# Substitutions in a minibinder for a CopG family protein

The target is a CopG family ribbon-helix-helix protein from Candidatus Methanomethylophilaceae archaeon.

Target sequence: MGIVSVSLDDESMESLDAIASAFGLKGRSEAVRLAIRTTVAELKDEEEFNGPVEGVMIIVHEHHCNQWVNLIQHKYNEAIKTQMHSHLKNGKCLELMIISGDGASIKDMMHEIQSTGEAKYLKFVRS

Starting binder sequence: SEEEEEKEEKEERLRRLVRELMAIYRELGGDVNDPEFQAQMKKLARHVARMKGVEVPESYFRVQ

Predicted structure:
Amino acid sequence: MGIVSVSLDDESMESLDAIASAFGLKGRSEAVRLAIRTTVAELKDEEEFNGPVEGVMIIVHEHHCNQWVNLIQHKYNEAIKTQMHSHLKNGKCLELMIISGDGASIKDMMHEIQSTGEAKYLKFVRS
Amino acid sequence: SEEEEEKEEKEERLRRLVRELMAIYRELGGDVNDPEFQAQMKKLARHVARMKGVEVPESYFRVQ
């Protein structure tokens, strides 16, 4: 762990306090850590999902959670070229989807999958 | 030629994809030597190869 001193204007200080309040954080240090993690994630998304993308979507979910998979397949059928299903030794299901489509749409797909709360693992690997 | 260089780059990306997917499956507790997984990975790799116009050597699926 390191200590860094920074100079922030009043608006930034107020924003850190607002972030801490909205997310139930203890103080500005936690708000700064959250903001850094969020910004790093945004930068990574921009690099991966700028323009057309191709790759493999990897999803792990519990054995009985297939209704949302069908909804995702229907909504994003243009981008999902094929899908493969496998069983893991721990009883969970592995979905592998070959993806080819607009990066913004694939980013929306991933956010929608995450919002179900059913994906125990979600990753997109560019091909 | 430019066409041959592009094909070689696509083949190398496919090799990296297969290796990464196998590593992820292993990380998730899967057995990369499982015949069902091997069959599905080969099917997936062949589909990606068709999309990119490249070949899939058997060596892509070997494990250490």
């Amino acid at each position: 762990m390191g200590i860094v001193s920074v100079s922030l204007d009043d608006e930034s200080m107020e924003s850190l306090d607002a972030i801490a309040s909205a997310f139930g954080l203890k103080g500005r240090s936690e708000a700064v850590r959250l903001a850094i993690r969020t910004t790093v994630a945004e930068l990574k998304d921009e690099e991966e999902f700028n323009g057309p993308v191709e790759g493999v979507m990897i999803i792990v979910h519990e054995h009985h959670c297939n209704q949302w998979v069908n909804l995702i397949q229907h909504k994003y059928n243009e981008a999902i070229k094929t899908q493969m299903h496998s069983h893991l030794k721990n009883g969970k299901c592995l979905e592998l989807m070959i993806i080819s489509g607009d990066g913004a749409s694939i980013k929306d797909m991933m956010h929608e999958i995450q919002s179900t709360g059913e994906a125990k693992y979600l990753k997109f690997v560019r091909s | 030629s430019e066409e041959e260089e592009e094909k070689e780059e696509k083949e190398e990306r496919l090799r990296r994809l297969v290796r990464e997917l196998m590593a992820i499956y292993r990380e998730l507790g899967g057995d990369v030597n499982d015949p069902e997984f091997q069959a599905q990975m080969k099917k997936l790799a062949r589909h990606v190869a068709r999309m990119k116009g490249v070949e899939v050597p058997e060596s892509y699926f070997r494990v250490q």

All structures and binding changes described here are computational predictions, not experimental observations.

## 1. D31H

The starting design was the first baseline. Its loop residue D31 formed a salt bridge with the target's K89, and this variant replaced it with histidine.

D31H was a predicted loss for binding, so the baseline stayed. H31 only grazed K89, which paired with the binder's D34 instead. A mostly neutral histidine is a poor partner for lysine, and the replacement bridge apparently did not make up the difference.

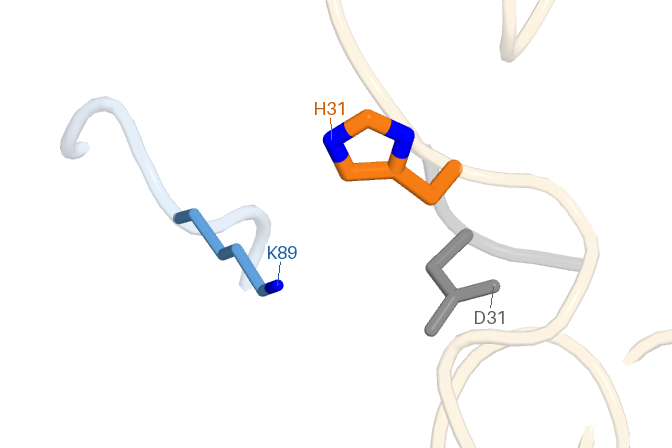
D31H beside the target's K89, with the old side chain in gray, the new one in orange and target residues in blue. Throughout, dashed lines are the polar contacts of just the one model drawn; the text goes by what most predictions agree on, which may be fewer bonds.

## 2. L21V and K43D

In the binder's first helix, L21 rested against the target's V56 and I58. In the second helix, K43 lay against the target's M84.

With L21V and K43D, predicted binding was weaker than the baseline's, and both were dropped. V21 met the target's L96 instead of its old partners, while D43 hardly reached M84. Both new side chains are shorter, so poorer coverage of the target's hydrophobic strands is a plausible cause, though either substitution could be responsible.

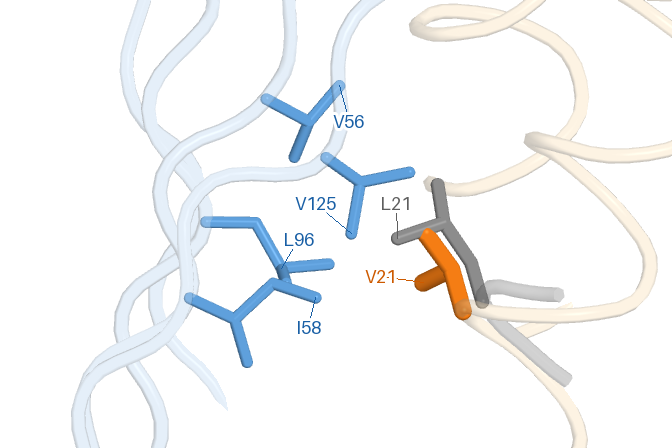
L21V with the target's V56, I58, L96 and V125.

## 3. Q40M

The binder's Q40, in the second helix, made a hydrogen bond to the backbone of the target's H85. Here it became methionine.

Swapped into the baseline, Q40M boosted predicted binding and was carried forward. M40 gave up the hydrogen bond and settled against the target's M84, S86 and L96. Methionine is long and flexible like glutamine, but nonpolar, and covering this largely greasy patch was probably worth more than the polar contact.

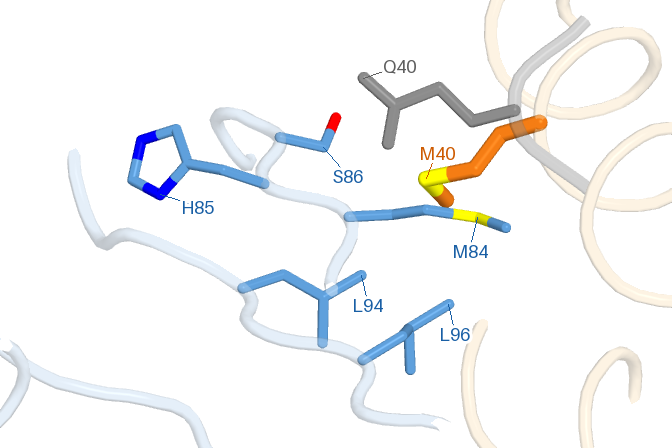
Q40M with the target's M84, H85, S86, L94 and L96.

## 4. E20I, L21Y, L28I and V48L

In the binder's first helix, E20 formed a salt bridge with the target's K123 and touched V125, L21 covered V56 and I58, and L28 met V60 and Y121. The binder's V48, in the second helix, touched the target's I98.

Against the baseline, the variant with E20I, L21Y, L28I and V48L was predicted to bind far more weakly and was set aside. It could not be placed reliably on the target, so there were no new contacts to interpret. Removing a charge pair or crowding the interface with tyrosine could have hurt, but the substitutions cannot be separated.

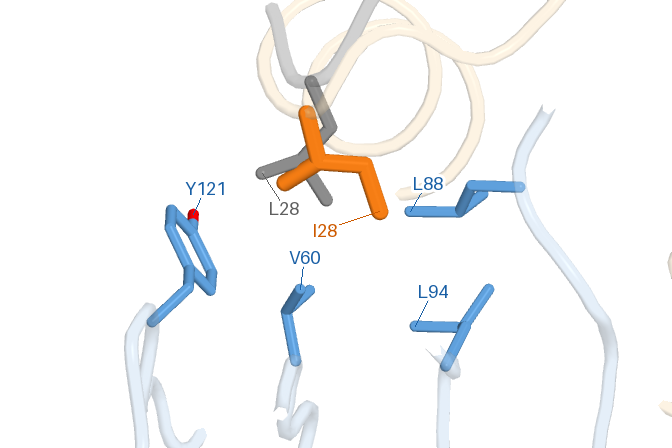
L28I with the target's V60, L88, L94 and Y121.

## 5. L28V, D31Q, L44Y and H47L

The binder's L28 touched the target's V60 and Y121, while D31 by now only brushed K89. In the binder's second helix, L44 sat among the target's V56, M84, L96 and I98, and H47 lay against T82 and I98.

Together, L28V, D31Q, L44Y and H47L were a large predicted loss for binding, and none was kept. V28 retained its partners and added the target's L94, but Q31 and L47 made no lasting contact. Y44 left M84 and L96, held on to V56 and I98, and reached G55 and S127, hydrogen bonding to the latter. The tyrosine may have been too bulky for the leucine's site, although it was not tested alone.

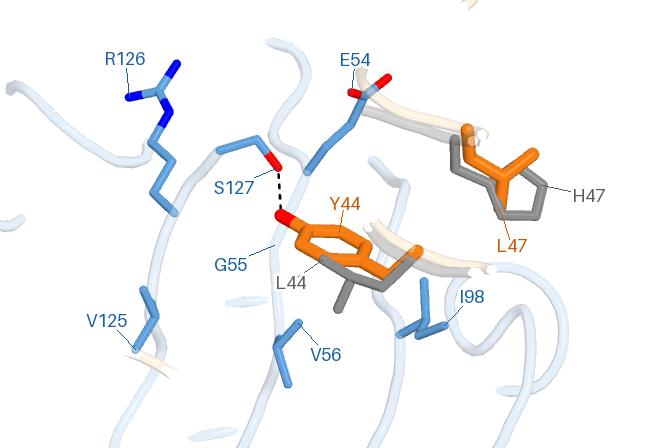
L44Y and H47L, with the old binder overlaid on the new pose, near the target's G55, V56, I98 and S127.

## 6. V48M and M51Y

Both positions lie in the binder's second helix. V48 touched the target's I98, and M51 touched I98 and E54.

For the V48M and M51Y variant, modelled binding fell far below the baseline's, which therefore stood. M48 still met I98, while Y51 left it and hydrogen bonded to the target's E54 and S100. The contacts do not readily explain so large a drop, but the added hydrogen bonds were no guarantee of improvement.

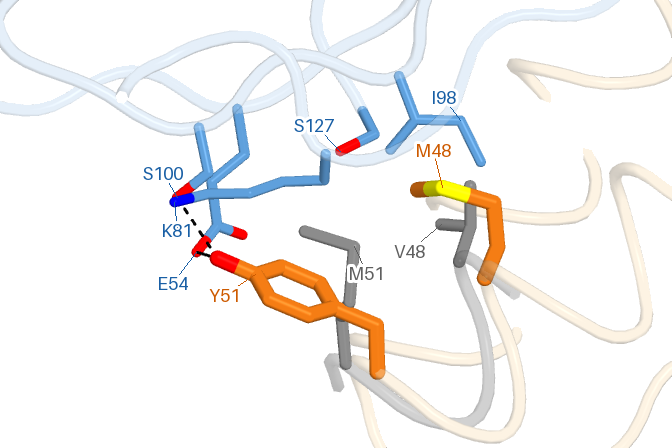
M51Y and V48M with the target's E54, I98 and S100.

## 7. Y25F and L28S

Near the end of the binder's first helix, Y25 leaned on the target's L88 and L94, and L28 on V60 and Y121.

Introducing Y25F and L28S severely impaired predicted binding, and neither went forward. F25 kept only L88. S28 turned up beside the target's L88 and N90, forming a backbone-to-backbone hydrogen bond with N90. Farther along the helix, the binder's L17 lost S127 and L21 lost V56. Serine cannot replace leucine's nonpolar bulk, so the helix may have lost an anchor and shifted, though Y25F could also have contributed.

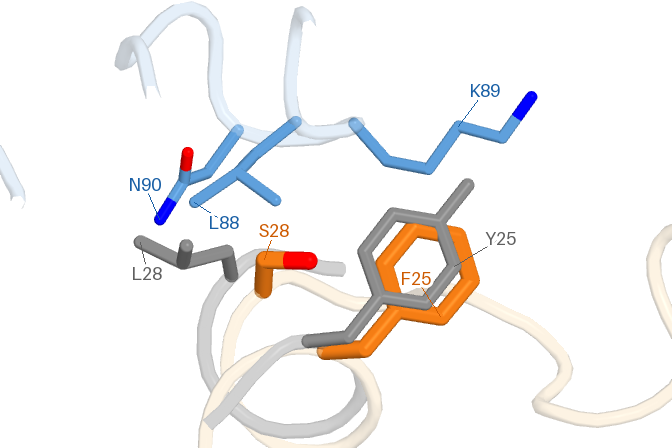
L28S and Y25F, with the old binder overlaid on the new pose, near the target's L88, K89 and N90.

## 8. L44I and H47I

The binder's L44 contacted the target's V56, M84, L96 and I98. One helical turn away, H47 contacted T82 and I98.

Compared with the baseline, the L44I and H47I variant was predicted to bind tighter, and it became the new baseline. I44 kept its predecessor's partners except V56, and I47 kept T82 and I98, while the binder's V48 eased away from I98. The contacts had not expanded, so the gain may reflect a better fit, or a nonpolar side chain suiting I98 better than histidine did. Neither substitution can take the credit alone.

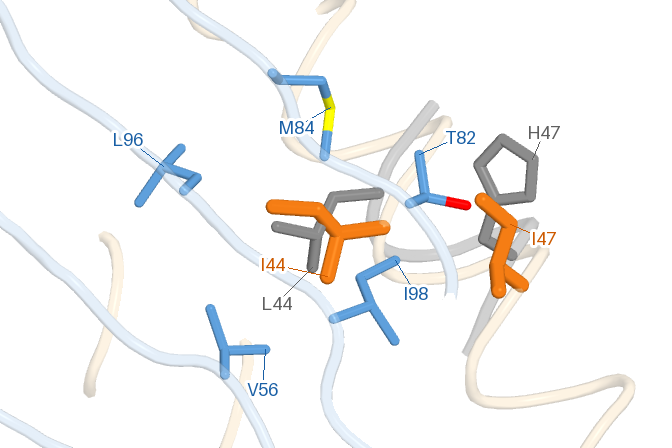
L44I and H47I with the target's V56, T82, M84, L96 and I98.

## 9. V48T and K52E

The binder's V48 now only skimmed the target's I98 and S127. K52, also in the second helix, formed a salt bridge with the target's E54, lay against S127 and hydrogen bonded to its backbone.

V48T with K52E was a predicted loss for binding, leaving the baseline unchanged. T48 remained marginal, and E52 put a negative charge close to E54. Turning attraction into repulsion is the likeliest explanation, although an effect of the threonine cannot be excluded.

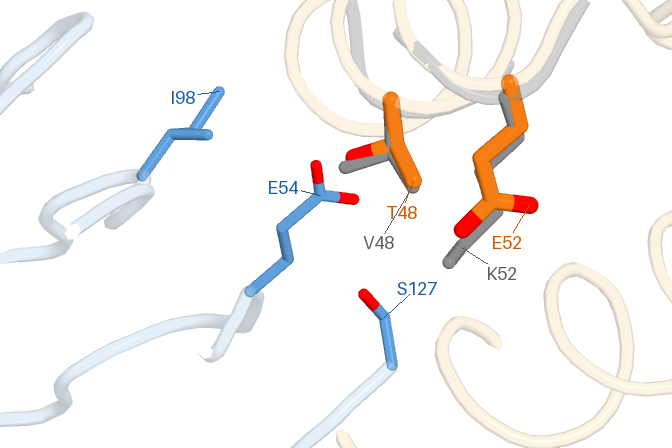
K52E and V48T with the target's E54, I98 and S127.

## 10. R46E and V48L

In the binder's second helix, R46 had no persistent contact with the target, and V48 was at the fringe of the target's I98 and S127.

The R46E and V48L variant had predicted binding on par with the baseline's and was not adopted. E46 stayed clear of the target, while the longer L48 made fuller contact with I98 and S127. That extra reach brought no evident benefit, suggesting that position 48 contributed little here.

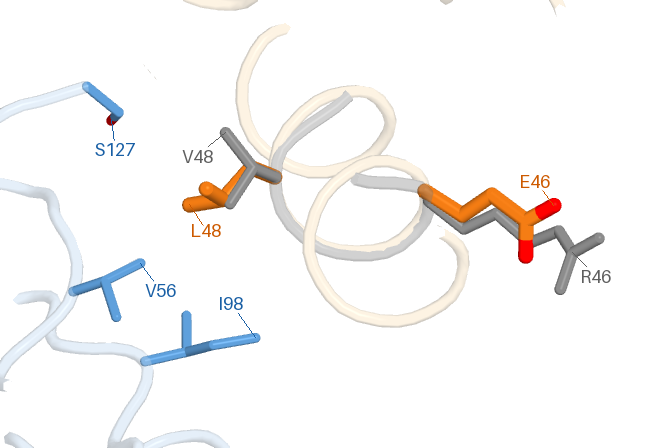
V48L and R46E with the target's V56, I98 and S127.

## 11. E2P and S59D

E2 sat at the start of the binder's first helix and S59 in a loop near the end of its chain. Neither engaged the target.

Swapping in E2P and S59D did not appreciably alter predicted binding, and the baseline was retained. The new residues also stayed off the interface. Proline often disrupts helices, but it is usually tolerated in the first turn, which may be why it did no apparent harm.

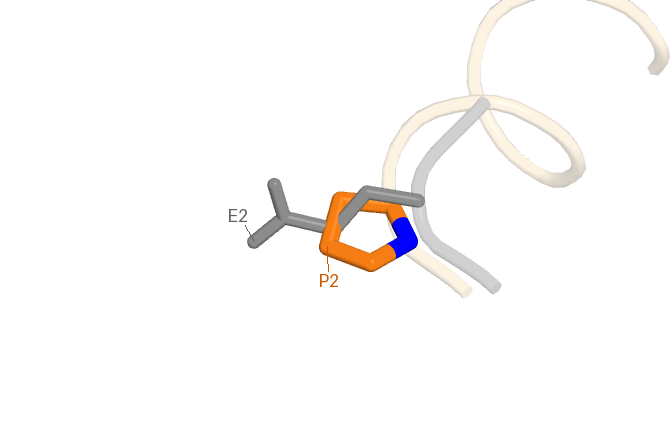
E2P, with no target residue near enough to be drawn.

## 12. E11Q, E27Q, A39G and K43R

The binder's E11 and A39, in the first and second helices respectively, had no regular target partner. E27 brushed the target's Y121, and K43 lay against M84.

Set against the baseline, the variant with E11Q, E27Q, A39G and K43R was predicted to bind tighter, and all were carried forward. Each new residue contacted the target much as the old one had, and the binder's Y25 lost touch with the target's L88. The contacts do not explain the gain. Removing negative charge might have helped, but that is only a guess.

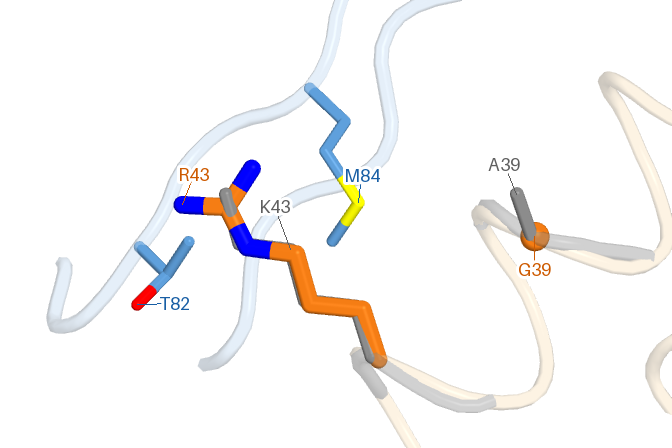
K43R and A39G with the target's T82 and M84.

## 13. R19Q, Q27S, M40Q and I44V

In the binder's first helix, R19 was off the interface and Q27 grazed the target's Y121. In the second, M40 covered the target's M84, S86 and L96, and I44 covered M84, L96 and I98.

R19Q, Q27S, M40Q and I44V amounted to a large predicted loss for binding and were discarded. Q19 and S27 stayed clear of the target. Q40 kept only M84, while V44 retained its partners and added V56. The binder's E36 also lost a hydrogen bond to the target's S86. Undoing the favorable Q40M probably contributed, perhaps compounded by the smaller side chain at 44.

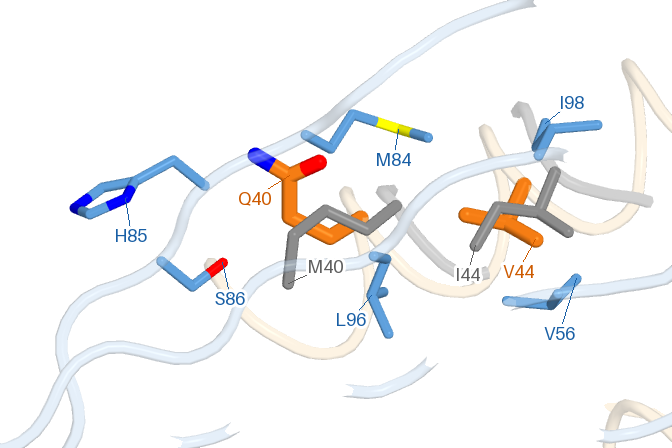
I44V and M40Q with the target's V56, M84, S86, L96 and I98.

## 14. Q27S, M40Q, I44V and R46E

This variant repeated Q27S, M40Q and I44V, now with R46E. In the baseline, Q27 brushed the target's Y121, M40 and I44 covered the patch around M84 and L96, and R46 had no target partner.

Predicted binding was far weaker than the baseline's, so nothing was kept. Q40 touched M84 and regained its hydrogen bond to the target's H85 backbone, V44 kept the isoleucine's partners, and S27 and E46 made no stable contact. The binder's E36 again lost its bond to S86. The similar results point to the shared substitutions, and suggest once more that the backbone bond could not replace methionine's nonpolar contact.

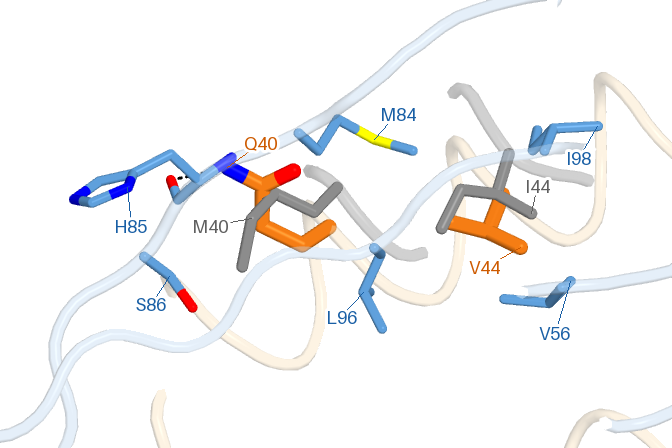
I44V and M40Q with the target's M84, H85, S86, L96 and I98.

## 15. R13M

R13, in the binder's first helix, lay against S127, the last residue of the target sequence, and hydrogen bonded to its backbone.

On its own, R13M sharply impaired predicted binding and was dropped. No dependable arrangement of the complex emerged, so the structural reason is uncertain. Methionine lacks arginine's charge and hydrogen bond donors, which may have been needed to secure this end of the interface.

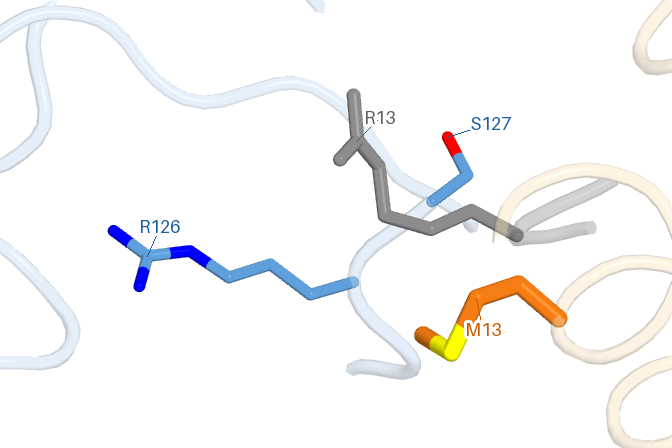
R13M with the target's R126 and S127.

## 16. R43K

The binder's R43 rested against the target's M84. This substitution restored the original lysine.

The R43K variant and the baseline were predicted to bind about equally well, and arginine stayed. K43 also lay against M84, presumably because both side chains offer a long hydrocarbon stem. This suggests that K43R was not the main source of the gain in variant 12.

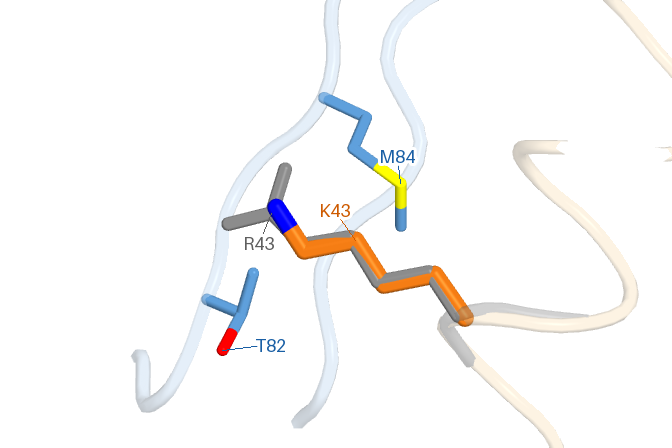
R43K with the target's T82 and M84.

## 17. L17A and M40I

The binder's L17, in the first helix, contacted the target's V56 and V125. M40 spanned the target's M84, S86 and L96.

L17A with M40I was a large predicted loss for binding, and the baseline held. A17 lost both valines and touched S127 instead, while I40 made only glancing contact with the methionine's partners. Both substitutions probably left hydrophobic surface poorly covered. Isoleucine is nonpolar, but it appeared to lack methionine's reach.

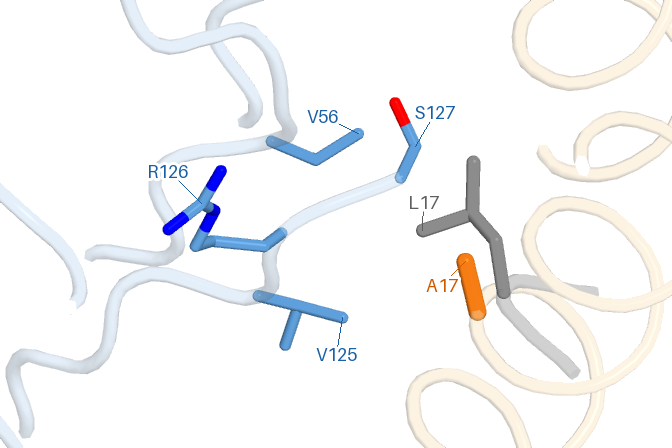
L17A with the target's V56, V125, R126 and S127.

## What the predictions favor

The best design was variant 12, carrying E11Q, E27Q, A39G, Q40M, K43R, L44I and H47I. It was predicted to bind far better than the starting design, with a confidently modelled interface.

Final binder sequence: SEEEEEKEEKQERLRRLVRELMAIYRQLGGDVNDPEFQGMMKRIARIVARMKGVEVPESYFRVQ

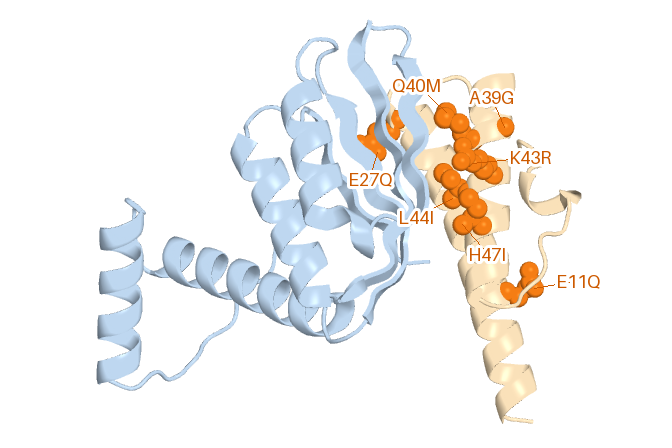
The final complex, with the target in pale blue, the binder in pale orange and side chains that differ from the start as orange spheres.

The predictions favor two helices laying nonpolar side chains across the target's strands. On the binder's first helix, L17, L21, I24, Y25 and L28 covered the target's V56, I58, V60, L94, Y121 and V125. On the second, the preferred residues were a long, flexible methionine at 40, over M84, S86 and L96, and the pair of isoleucines at 44 and 47, around I98. Either lysine or arginine served at 43.

Around that core, the predictions favor keeping the polar partners: the binder's R13 with the target's S127, E20 with K123, E36 with S86, and K52 with E54. Aspartate was also preferred to histidine at 31, near the target's K89. Binder positions 2, 46 and 59 appeared tolerant, as did leucine at 48.

The clearest things to avoid are removing the arginine at 13 and returning to glutamine at 40. With less certainty, since these substitutions came in groups, the predictions also disfavor an acid facing the target's E54, smaller side chains at binder positions 17, 21, 28 and 44, and bulky tyrosines at 21, 44 and 51.